The surface this binder covers is mostly one face of a helix near the N-terminus of the target, a DUF3024 domain-containing protein from Chloroflexota. It mixes charged, polar and hydrophobic side chains and runs out into a loop. The binder, a 64-residue minibinder, lays two helices and their connecting loop across it. Every structure here, and every gain, loss or tie in binding, comes from computation rather than measurement.

Target sequence: MNPTEYLIVIKTTIVANPIIASHQITRQRSSDYDAYIRVIASFIDNSRLEIMEYARITVEDDMELTRYSYHWMDSDNNLLIRWDNAEHYPDLPNFPYHLHDGDEKNVVPGEPMNISRVLDLIAERLEK

Starting binder: MSREEREEFERAMEELDELFEEFLQDFVKKYGNSPDKRKIIKLFVKIYLRIRRRIESAFEEAAQ

All mutations are in the binder. Each design is compared with the baseline, the best design so far, which at first is the starting binder.

Do Glu21 to Ser and Val28 to Glu together reduce the binder's affinity for the target?

Prediction: Yes, greatly. In the baseline's first helix, Glu21 forms a salt bridge with target Lys11, and Val28 grazes target Val15 and Ala16. The variant cannot be placed reliably on the target, so its contacts are unknown, and neither mutation can be blamed alone.

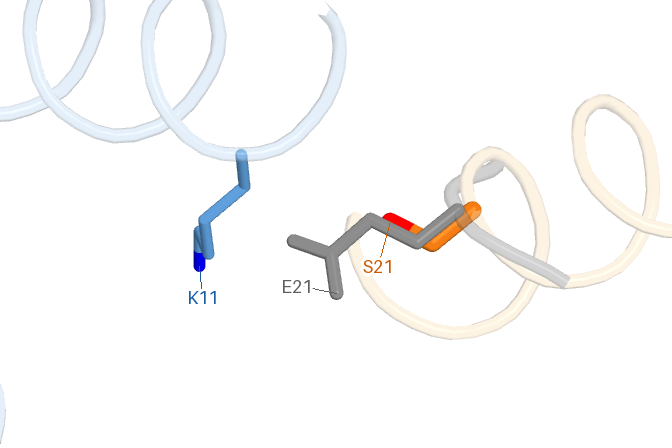
Glu21 to Ser near target Lys11, with the variant laid onto the baseline's pose; the old side chain is gray, the new one orange and target residues blue. Here and below, any dashes link polar atoms that lie close in one sampled model; some don't hold up in repeat predictions, and the text doesn't count them.

How does Glu21 to Ile affect the binder's recognition of the target?

Prediction: Recognition improves greatly, and this design becomes the baseline. Ile21 gives up the salt bridge but still rests against target Lys11. Lysine has a long hydrocarbon stem, which may favor a nonpolar neighbor. The gain comes even though binder Glu56 now lies near the like-charged target Glu5.

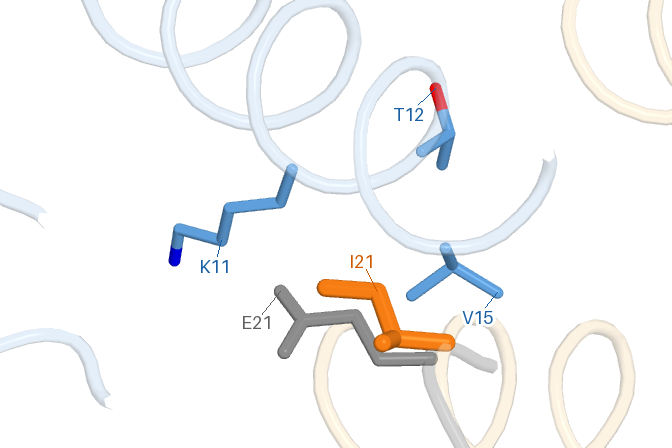
Glu21 to Ile, with target Lys11, Thr12 and Val15.

What do Glu14 to Ser and Ile51 to Leu do to the thermodynamic favorability of binding?

Prediction: It is essentially unaffected, and the baseline stays. The positions lie in the first and second helices respectively, and neither makes steady contact with the target before or after.

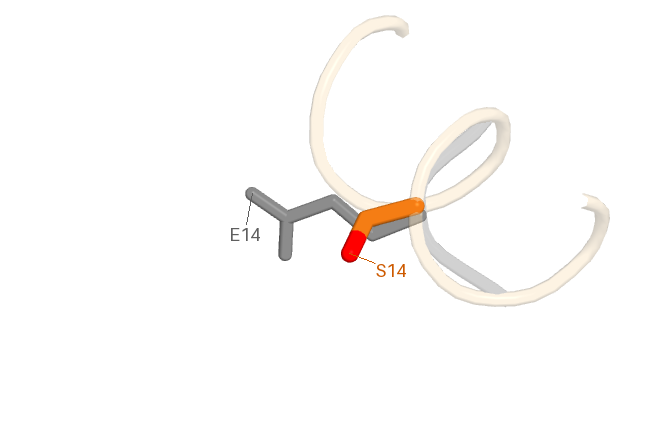
Glu14 to Ser, with no target residue close enough to draw.

What is the consequence of Val28 to Asn for target engagement?

Prediction: Probably weaker engagement. Where valine only brushes the target, Asn28 hydrogen-bonds to the backbone of target Val15 and leans on Ala16. Meanwhile Asn33, in the binder's loop, loses its hydrogen bond to the backbone of target Ala16. One bond is traded for another, and disturbing the loop may be the real cost.

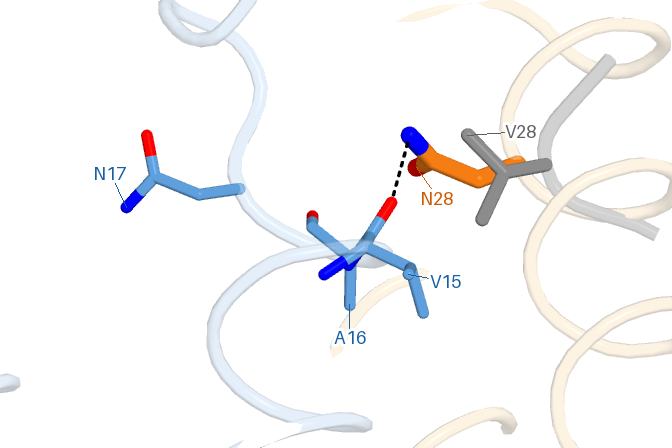
Val28 to Asn, with target Val15, Ala16 and Asn17.

Do Asn33 to Thr and Lys39 to Ala lower affinity?

Prediction: No, they raise it, and both join the baseline. Thr33 keeps the loop against target Ala16 and Pro18 without asparagine's backbone hydrogen bond. Its methyl group may suit these small nonpolar residues. Position 39, in the second helix, has no steady target contact either way, but the credit belongs to the pair.

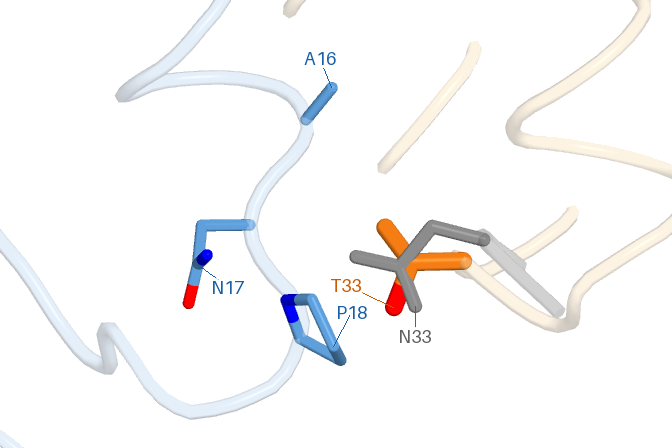
Asn33 to Thr, with target Ala16, Asn17 and Pro18.

How well does the binder recognize the target after Val45 to Asn and Tyr48 to Ile?

Prediction: Recognition suffers badly. In the second helix, Asn45 keeps valine's contact with target Thr12 and adds a hydrogen bond to it, while Ile48, like the tyrosine, only skims target Ile8. Binder Phe20 and Ile21 also register contacts with target Ile8 and Lys11, respectively. Burying a polar amide may cost more than its bond repays, though the loss of the tyrosine could also be responsible.

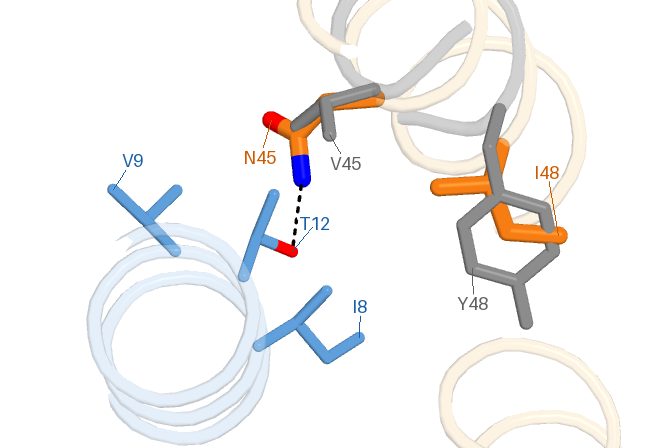
Val45 to Asn and Tyr48 to Ile, with target Ile8, Val9 and Thr12.

How is the favorability of binding affected by changing the binder's own Glu5 to Ile?

Prediction: It stays about the same. Early in the first helix, neither side chain keeps in contact with the target, so the added hydrophobic surface has no partner there.

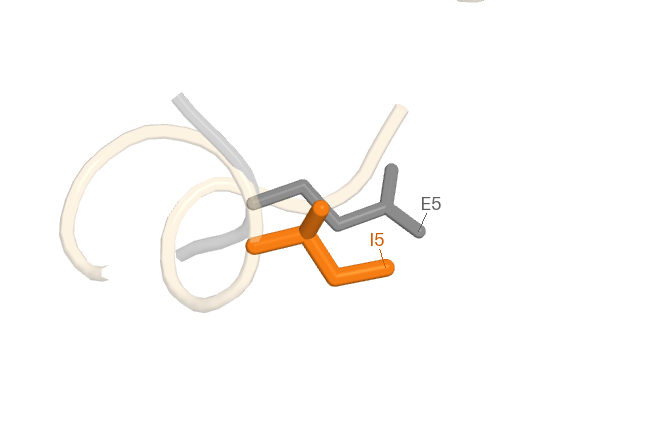
Binder Glu5 to Ile, with no target residue within drawing range.

What follows for target engagement from Arg52 to Tyr?

Prediction: Probably much weaker engagement. Arg52, in the second helix, lies against target Ile8, and tyrosine touches both Ile8 and Thr4. Binder Asp17 gains a salt bridge to target Lys11, binder Tyr48 meets target Ile8, and binder Glu56 hydrogen-bonds to target Asn2. These added contacts do not explain the loss. Perhaps a flexible positive side chain is preferable near the acidic target Glu5.

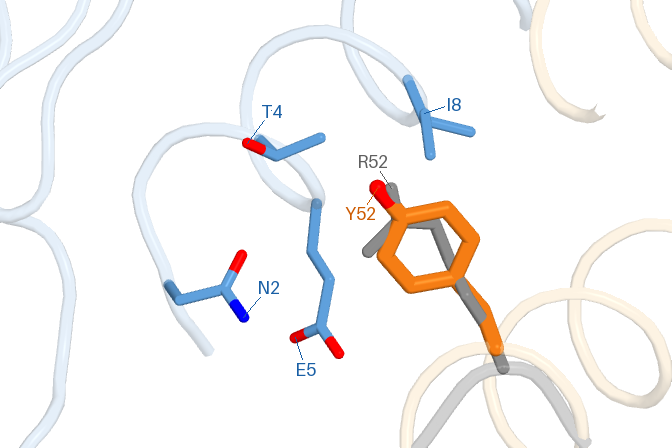
Arg52 to Tyr, with target Asn2, Thr4, Glu5 and Ile8.

Does Arg38 to Tyr reduce affinity for the target?

Prediction: Yes, by a large margin. Arg38, near the start of the second helix, rests on target Pro18. Tyrosine moves to target Ala16, and binder Thr33 loses its own contact with that alanine. The rigid ring seems to crowd out the binder's loop.

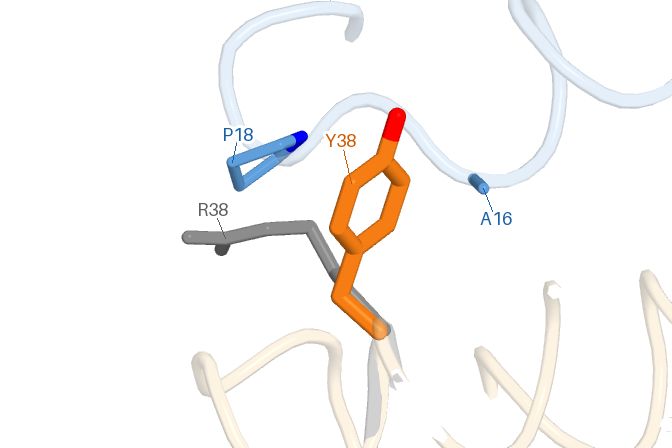
Arg38 to Tyr, with target Ala16 and Pro18.

What effect does Val45 to Leu have on recognition?

Prediction: Recognition improves, and Leu45 is carried into the baseline. Valine reaches only target Thr12, whereas leucine, one carbon larger, reaches Val9 too. Binder Phe20 and Tyr48 settle against target Ile8, and binder Ile21 against target Lys11. Two of those contacts also appear in the design with Asn45, so the extra nonpolar reach is the likelier explanation.

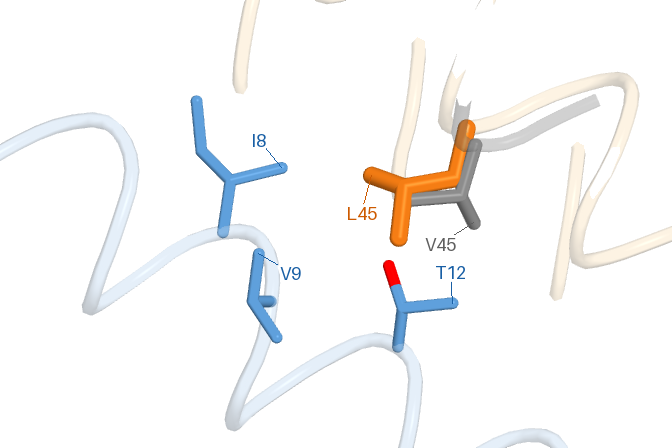
Val45 to Leu, with target Ile8, Val9 and Thr12.

Does Arg38 to Gln change how favorable binding is?

Prediction: It is little changed. Glutamine exchanges arginine's contact with target Pro18 for a light touch on Ala16 and Pro18, and binder Thr33 keeps its contacts. Position 38 apparently needs no charge, and the trouble with tyrosine looks more like a matter of shape.

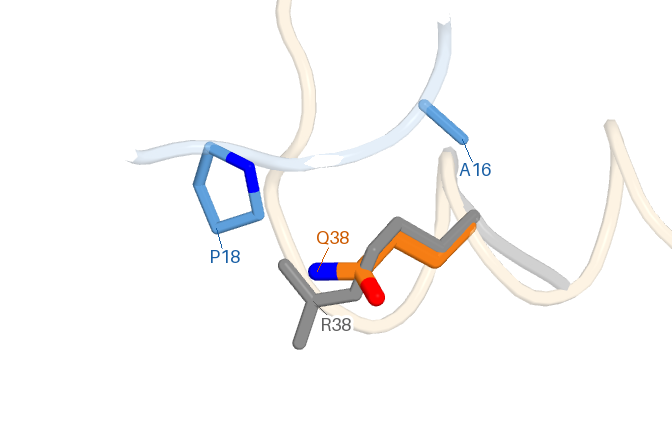
Arg38 to Gln, with target Ala16 and Pro18.

What should we expect of target engagement with Leu49 to Ser?

Prediction: Probably weaker engagement. From the second helix, Leu49 covers target Glu5 and Ile8. Serine hardly reaches Glu5 and loses Ile8 altogether, which likely leaves a gap where two hydrophobic side chains otherwise meet.

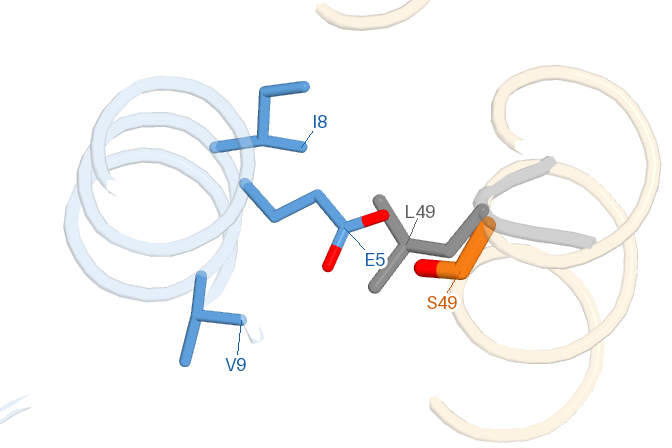
Leu49 to Ser, with target Glu5, Ile8 and Val9.

Does Arg53 to Lys cost the binder affinity?

Prediction: No, it leaves it about as it is. Arg53, one helical turn beyond Leu49, lies against target Glu5 and forms a salt bridge with it. Lysine keeps the charge but makes only a glancing contact. Water competes for ion pairs at the rim of an interface, which may be why this one seems dispensable.

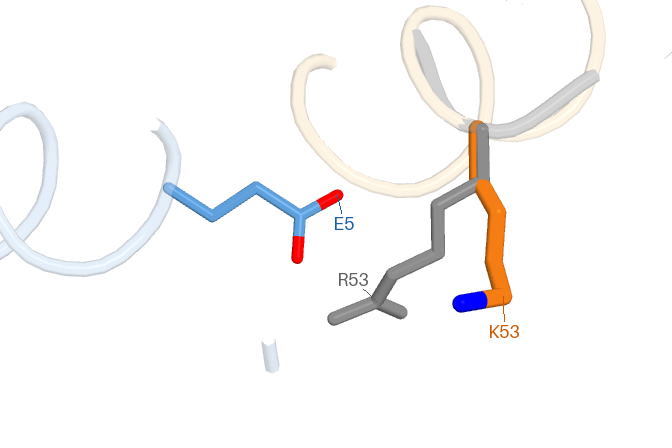
Arg53 to Lys, with target Glu5.

How does recognition respond to Arg52 to Lys?

Prediction: Recognition looks essentially the same. In the current baseline, Arg52 contacts target Thr4 and Ile8. Lysine stays on Ile8, hydrogen-bonds to Thr4 and also touches target Glu5. Both are long, flexible and positive, which may be what tyrosine lacks here.

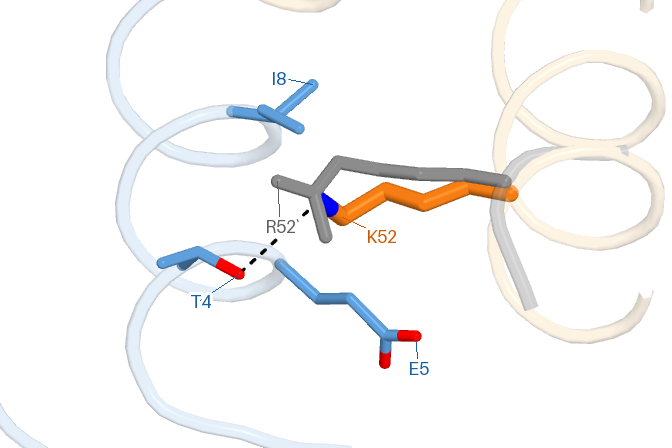
Arg52 to Lys, with target Thr4, Glu5 and Ile8.

What happens to the favorability of binding with Phe20 to Val and Leu49 to Tyr?

Prediction: It goes down sharply. In the baseline, these residues reach target Ile8 from different helices, and Leu49 also meets target Glu5. The variant has no dependable placement, so its contacts cannot be read. Shrinking one side chain while enlarging the other may spoil the fit around Ile8, but their effects cannot be separated.

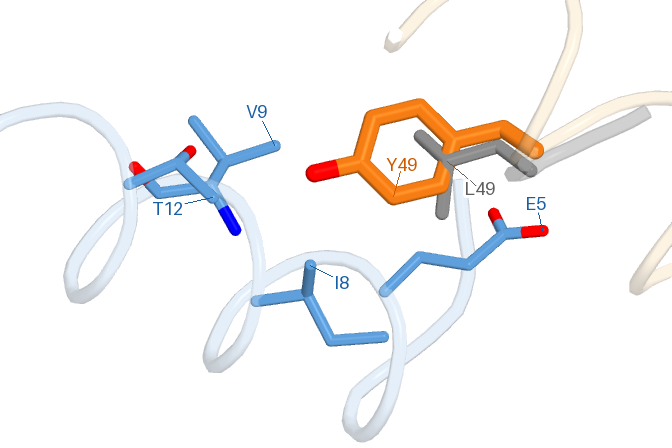
Leu49 to Tyr, with target Glu5, Ile8, Val9 and Thr12.

What do Arg38 to Tyr and Leu49 to Asn mean for target engagement?

Prediction: Probably much weaker engagement. Tyr38 again leaves target Pro18 for Ala16, while Asn49 keeps target Glu5 but loses Ile8. Tyr38 alone is already very costly on an earlier baseline, so the asparagine's share is uncertain, although it gives up the same hydrophobic contact as serine.

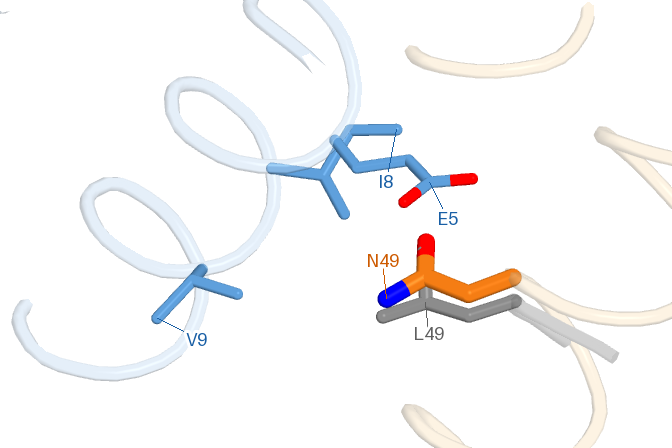
Leu49 to Asn, with target Glu5, Ile8 and Val9.

Does Val28 to Met reduce the binder's affinity?

Prediction: Yes, it does. Val28 now sits against target Val15. Methionine shifts to target Ala16, and binder Thr33 loses its contact there. Asparagine at this position also costs the loop an interaction with Ala16, so compactness seems to matter, and being hydrophobic is not enough.

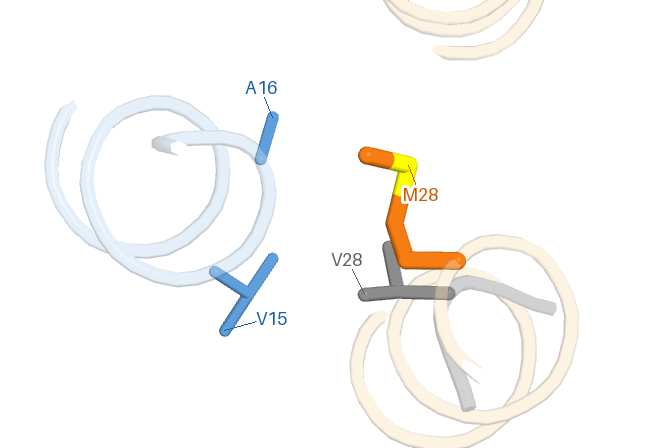
Val28 to Met, with target Val15 and Ala16.

What does Arg53 to Tyr do to recognition of the target?

Prediction: Recognition is much the same. Tyrosine loses the salt bridge to target Glu5 and only grazes that residue. With lysine and tyrosine both tolerated, neither the ion pair nor the positive charge appears essential at position 53.

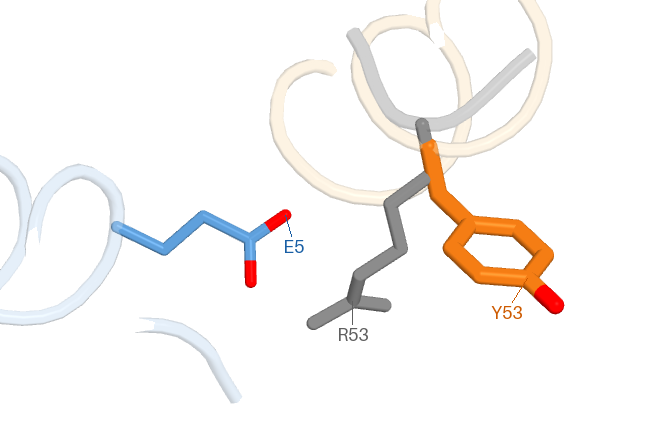
Arg53 to Tyr, with target Glu5.

The best design overall carries Glu21 to Ile, Asn33 to Thr, Lys39 to Ala and Val45 to Leu. It is predicted to bind far better than the starting binder, and its interface is modelled with confidence.

Final binder: MSREEREEFERAMEELDELFIEFLQDFVKKYGTSPDKRAIIKLFLKIYLRIRRRIESAFEEAAQ

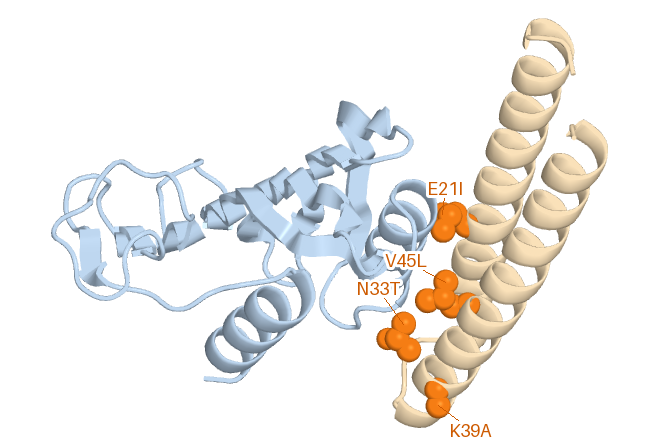
The final complex, with the target pale blue, the binder pale orange and the side chains that differ from the start as orange spheres.

So what does this target want from a binder? The predictions favor close nonpolar cover along its helix: leucine at binder position 45 against target Val9 and Thr12, leucine at 49 against target Ile8, and isoleucine at 21 beside target Lys11. Binder Phe20 and Tyr48 also flank Ile8, though neither is tested alone. At one end, the predictions favor a compact valine at 28, a flexible arginine or glutamine at 38, and threonine at 33, judged together with Ala39, against target Ala16 and Pro18. At the other, they favor arginine or lysine at 52, while 53 is permissive.

They argue against tyrosine at 38 or 52, small polar residues at 49 and perhaps 45, and side chains that intrude on the loop's contact with target Ala16. On this surface, a well-fitted side chain is expected to count for more than an extra hydrogen bond or salt bridge.